Tuning a minibinder against the pyocin activator PrtN

The starting design is a helical minibinder of 75 residues that rests mainly its second and fourth helices against the pyocin activator protein PrtN from Betaproteobacteria. All structures and binding outcomes here are computed predictions, and none comes from an experiment.

Target sequence: MANQEIESQRAPCVADELLQTLSNRYGSVLSSKALIKELGYPSAASFHQALARGTVPVPIFKIEHRRGSFALSLDVATWLSRQRAQAITSE

Starting design: SEEFLELFLEAIKSNDEELMYEFVYYLAERARRRGASEEAVYRTARNVYRDFSRYLSEEEARDLAEFFIYYVLYN

Structure prediction before any mutation:
Amino acid sequence: MANQEIESQRAPCVADELLQTLSNRYGSVLSSKALIKELGYPSAASFHQALARGTVPVPIFKIEHRRGSFALSLDVATWLSRQRAQAITSE
Amino acid sequence: SEEFLELFLEAIKSNDEELMYEFVYYLAERARRRGASEEAVYRTARNVYRDFSRYLSEEEARDLAEFFIYYVLYN
Repeated sequence: MANQEIESQRAPCVADELLQTLSNRYGSVLSSKALIKELGYPSAASFHQALARGTVPVPIFKIEHRRGSFALSLDVATWLSRQRAQAITSE
Repeated sequence: SEEFLELFLEAIKSNDEELMYEFVYYLAERARRRGASEEAVYRTARNVYRDFSRYLSEEEARDLAEFFIYYVLYN
């Protein structure tokens, strides 16, 4: 039986597990439809309003010759991990 | 202009909401690059609303026009 410290040192963190899940599903880059879903926007309109106002919580970029807006799976996973961490400690 | 018309018609024909936002994004980027006045921005937004409201609900057309305004003036 591995003790808690050994398992903690070897176990992937929440952000790494989130990144693996997103990467398995979408690859390294998420497009607008995936971003709406994975960032938890209630609608495309709400996402696009956030995009226009610069309040999307991850870096958004364009890819030449491709339609839509994109973000890295790494950045989404990192942001989600931080939101979870805040919720745990906000008591 | 002809490129924008083709994109608009493609977005409507496909009923693809993301393509509609992409069309409006291109209009907004052009307006920013040309240094459009605030008055010109609101005039274009009214045209966006009118053109999309022929095919979409008033709420959906308003959302697209609002995206244009905020993108040009605040991004």

Helix 2 of the binder stretches from the target's Lys33, Ala44 and His48 to its loop residues Lys62, Arg67 and Gly68. Helix 4 lies along the target's Ala45, His48, Gln49, Ala52 and Arg53. From helix 1, the binder's Glu10 forms a salt bridge with target Arg67.

The first design carries Y71V, on helix 4, and is a far poorer predicted binder. Tyr71 rests against the target's Ala52, whereas the valine version has no reliably modelled binding position. Valine is short and branches close to the backbone, so it may both lack the reach and suit the helix poorly.

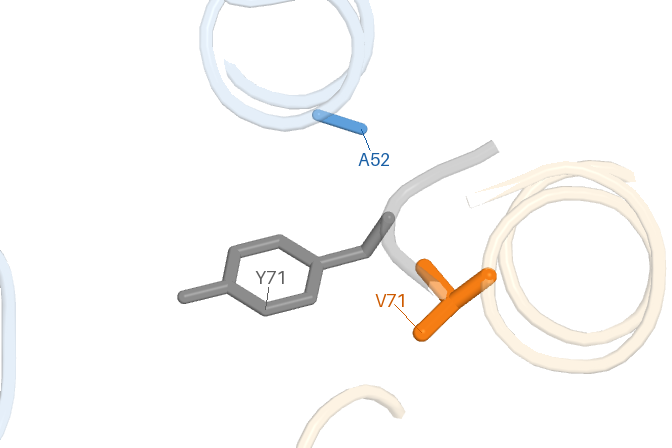
Y71V beside target Ala52, with the old side chain in gray, the new one in orange and the target residue in blue. The close-ups each come from a single predicted structure, whose polar contacts are dashed; the text follows the consensus of the predictions, so the two can differ.

E22D, on helix 2, is predicted to be harmful. Glu22 forms a salt bridge with the target's Lys62, leans on Arg67 and hydrogen bonds to the backbone of Gly68. Aspartate keeps the charge but is one carbon shorter, perhaps too short to serve these partners together, though its placement is too uncertain to tell.

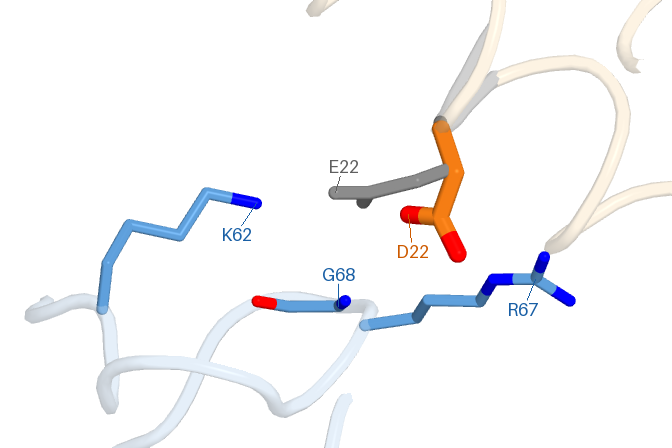
E22D laid onto the earlier design's pose, with target Lys62, Arg67 and Gly68.

Reversing a charge on helix 2 with E17K gives a much poorer predicted binder. Glu17 touches the target's Ala44, and with lysine no convincing complex emerges. That modest contact hardly explains so large a drop, but a positive charge may be unwelcome at a site rich in lysine and arginine. The starting design remains the running best.

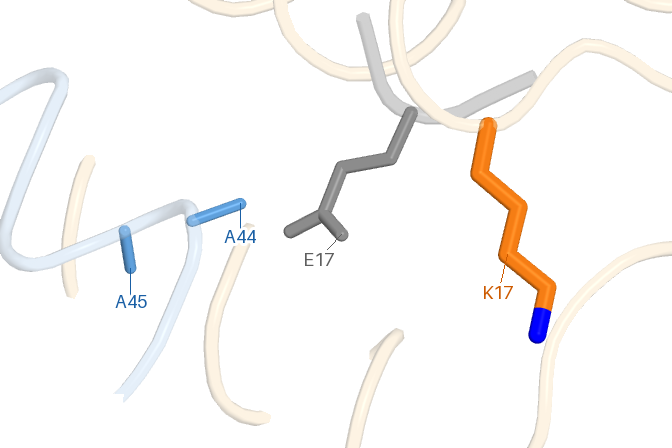
E17K with target Ala44 and Ala45.

On helix 4, Y70L is predicted to be helpful. Tyr70 lies against the target's Arg53 and hydrogen bonds to it. Leucine gives up that bond but touches both Arg53 and Gln49, while the binder's Glu66 gains a hydrogen bond to Gln49. The smaller side chain may let the helices fit more snugly. This design becomes the running best.

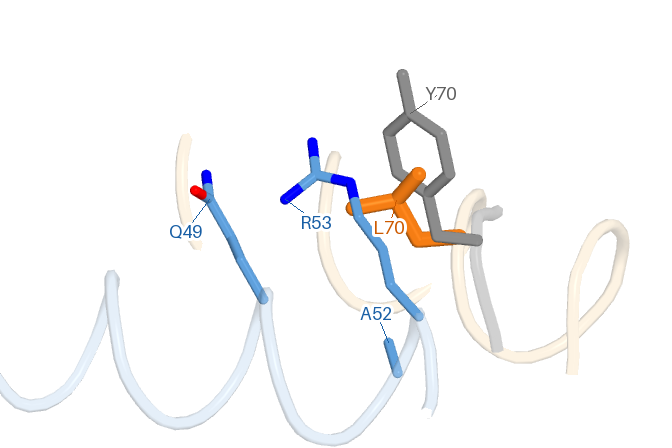
Y70L with target Gln49, Ala52 and Arg53.

Adding D51M, on helix 3, makes a better predicted binder. Neither aspartate nor methionine keeps up any contact with the target here, so the interface offers no explanation. Methionine generally favors helices more than aspartate does and might steady the binder's fold. The running best is now Y70L/D51M.

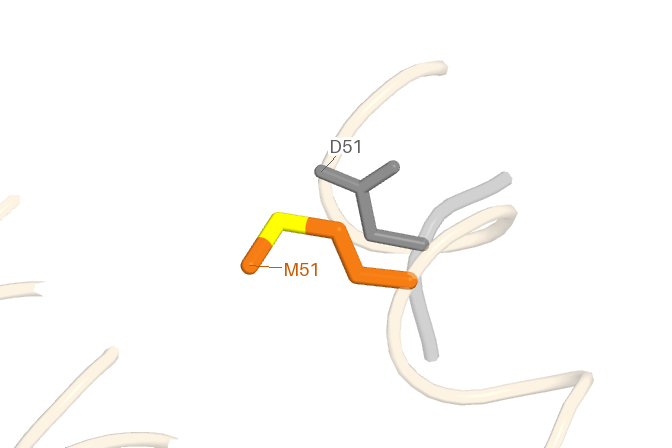
D51M, with no target residue near enough to draw.

The helix 2 change E18T is predicted to be harmful. Glu18 sits against the target's Ser32, Lys33 and His48, with a hydrogen bond to the histidine. Threonine keeps Ser32 and Lys33 but lets go of His48. The binder's Tyr21 picks up target Ala44 and Ala45, and its Glu22 settles against Gly68, but these gains apparently fail to compensate.

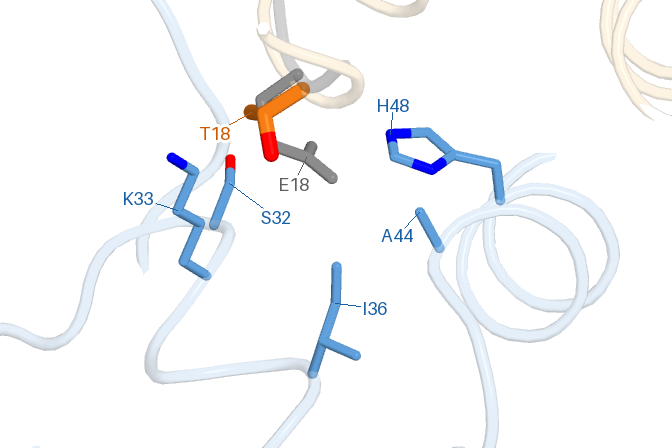
E18T with target Ser32, Lys33, Ile36, Ala44 and His48.

E60K reverses a charge on helix 4 and is predicted to be harmless, with no real gain. Neither residue engages the target consistently. The hydrogen bond from binder Glu66 to target Gln49 disappears, which suggests that it matters little by itself. The running best keeps Glu60.

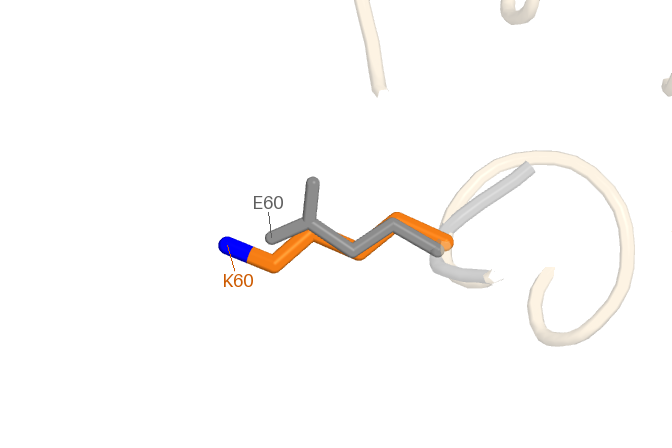
E60K, with no target residue close enough to show.

With Y21S, on helix 2, the design becomes a far poorer predicted binder. Tyr21 lies against the target's His48, and the serine version cannot be placed on the target with confidence. Serine retains a hydroxyl but has none of the broad, flat surface that probably makes tyrosine a good neighbor for histidine.

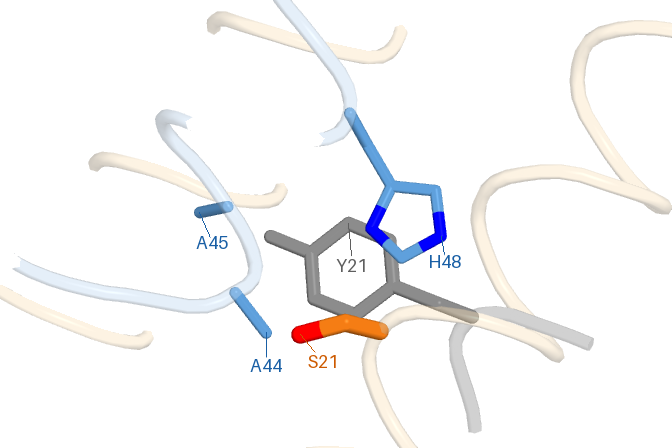
Y21S with target Ala44, Ala45 and His48.

F67A, on helix 4, is predicted to be very harmful. Phe67 covers the target's His48 and Ala52, while alanine holds on to neither. The binder's Tyr25 also leaves target Lys62 to touch and hydrogen bond with His48. This rearrangement seems a poor substitute for a large nonpolar ring in the middle of the interface.

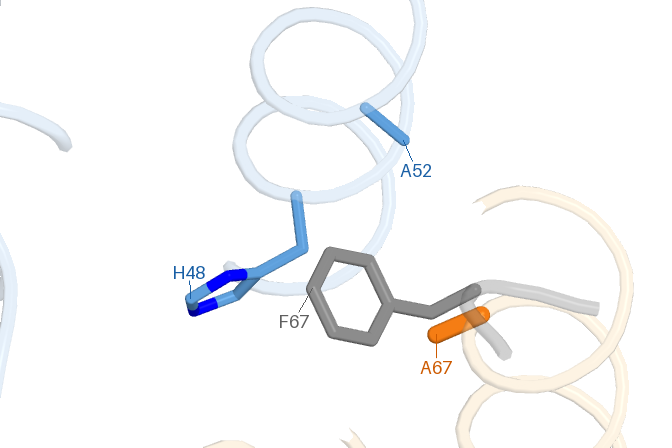
F67A with target His48 and Ala52.

Back on helix 2, Y21I yields a much poorer predicted binder. Where tyrosine meets the target's His48, isoleucine leaves the complex without a dependable pose. Since both a small polar residue and a branched hydrophobic one fare badly, the position probably depends on the shape and reach of the aromatic ring.

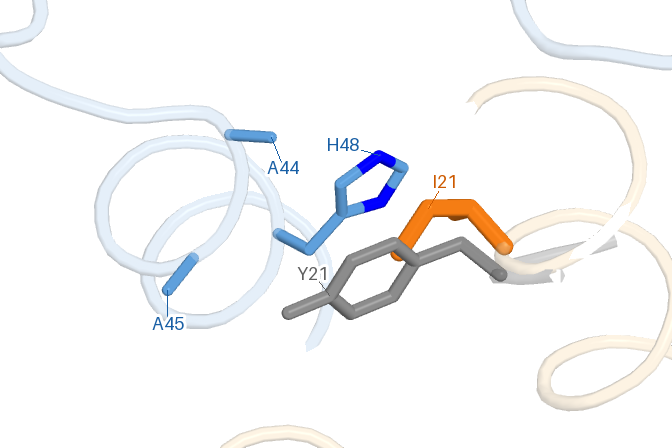
Y21I laid onto the earlier design's pose, with target Ala44, Ala45 and His48.

At the binder's C-terminus, N75Y is predicted to be harmful. In the running best, Asn75 hydrogen bonds to the backbone of the target's Ala52. Tyrosine instead rests on Leu51 and Ala52. Elsewhere, binder Tyr74 stops packing against target Arg53, and binder Glu22 gains packing against Gly68. The added bulk appears to be worth less than the interactions it displaces.

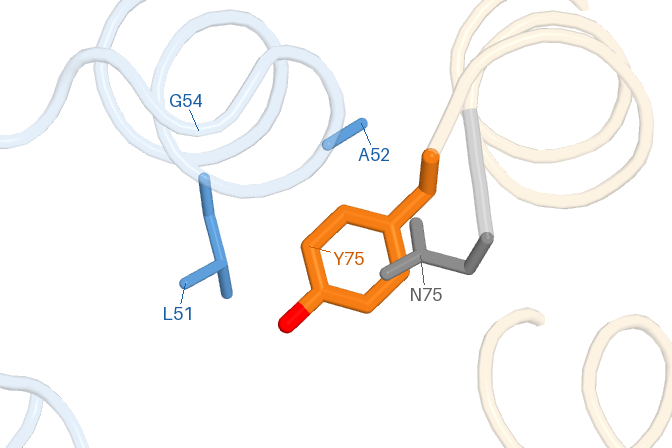
N75Y with target Leu51, Ala52 and Gly54.

L70W produces a far poorer predicted binder. Leu70 fits against the target's Gln49 and Arg53, but with tryptophan there is no trustworthy arrangement of the two proteins. Given that leucine also outdoes tyrosine here, space is plausibly limited. The running best is still Y70L/D51M.

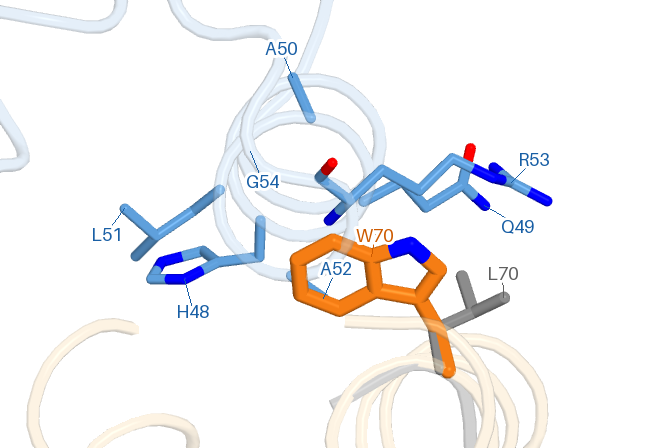
L70W laid onto the earlier design's pose, with the target stretch from His48 to Gly54.

On helix 2, E18L is predicted to be helpful. Leucine keeps glutamate's contacts with the target's Ser32 and Lys33 and loses those with His48. Binder Tyr21 gains target Ala44 and Ala45, and binder Glu22 settles against Gly68. Threonine shows the same pattern with the opposite outcome, so the contacts alone do not separate them. Leucine's larger nonpolar surface may better cover the hydrocarbon stem of Lys33, and it also suits a helix better. The running best becomes Y70L/D51M/E18L.

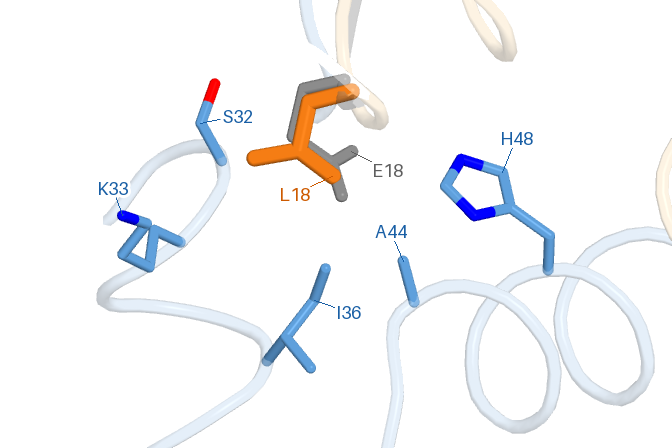
E18L with target Ser32, Lys33, Ile36, Ala44 and His48.

V24A, also on helix 2, leaves predicted binding about level. Neither valine nor alanine has a lasting contact with the target. The binder's Leu7 takes over from its Leu19 against target Arg67, apparently an even trade. The change is not carried forward.

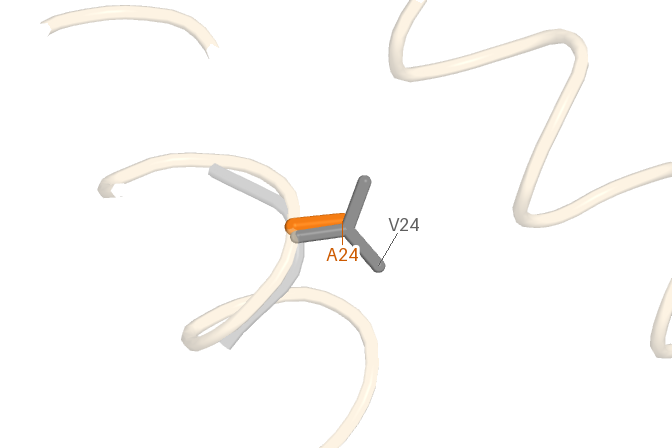
V24A, with no target residue near enough to draw.

Y71M is predicted to be harmless, though no improvement. Methionine touches the target's Ala52 just as tyrosine does. Around it, binder Glu66 gains a salt bridge to target Arg53, Leu70 reaches target Ala52, and Asn75 hydrogen bonds to the backbone of target Leu51, while binder Tyr74 loses its hold on Arg53. Set beside valine, which was tried on the starting design, this suggests that length matters more here than a ring. Tyr71 stays.

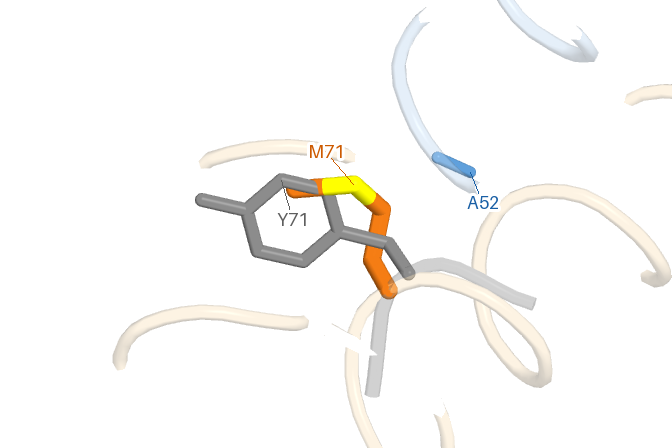
Y71M with target Ala52.

E60K returns, now in a design containing Leu18, and is again predicted to be harmless. Position 60 stays clear of steady target contact with either charge, and this time no contact shifts elsewhere. The running best is unchanged.

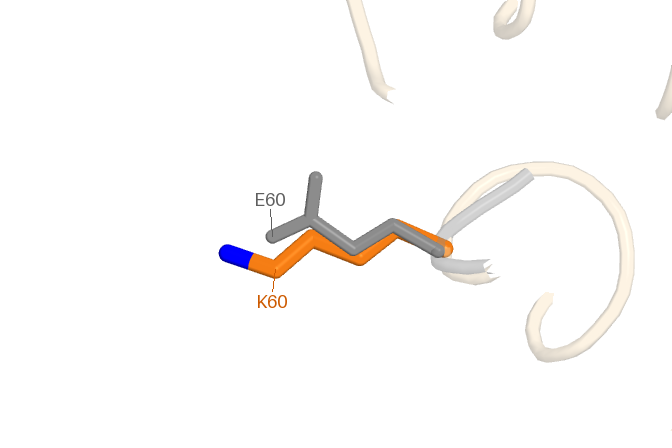
E60K, with no target residue close enough to appear.

The best design overall is Y70L/D51M/E18L, a far better predicted binder than the start, with a confidently modelled interface.

Final design: SEEFLELFLEAIKSNDELLMYEFVYYLAERARRRGASEEAVYRTARNVYRMFSRYLSEEEARDLAEFFILYVLYN

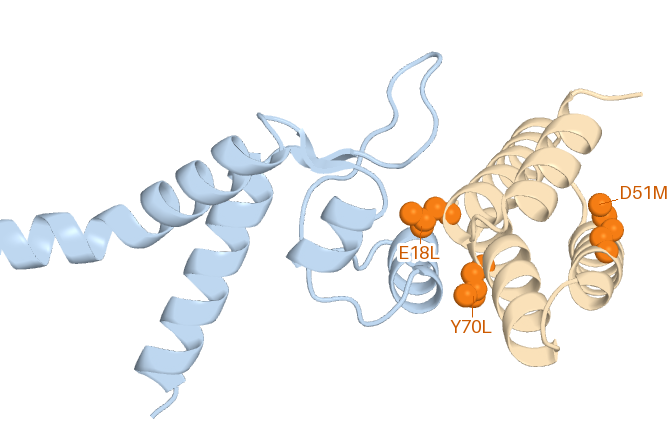
The whole final complex, with the target in pale blue, the binder in pale orange and the side chains changed by Y70L/D51M/E18L as orange spheres.

For this target, the predictions favor aromatic rings around its His48, supplied by the binder's Tyr21 and Phe67, which also cover neighboring alanines. They favor a full-length glutamate at binder position 22 to reach the target's Lys62, Arg67 and Gly68, and glutamate over lysine at 17. Leucine is the best residue tried both at 18, against target Ser32 and Lys33, and at 70, against target Gln49 and Arg53. Near target Ala52, position 71 accepts tyrosine or methionine, and 75 does better with a hydrogen-bonding asparagine than with tyrosine. Away from the interface, methionine at 51 is favored for reasons that remain unclear.

The changes to avoid, by these same predictions, are removing the rings at 21 and 67, shortening the acid at 22, putting a positive charge at 17, placing short branched residues at 18 or 71, and adding a bulky ring at 70 or 75.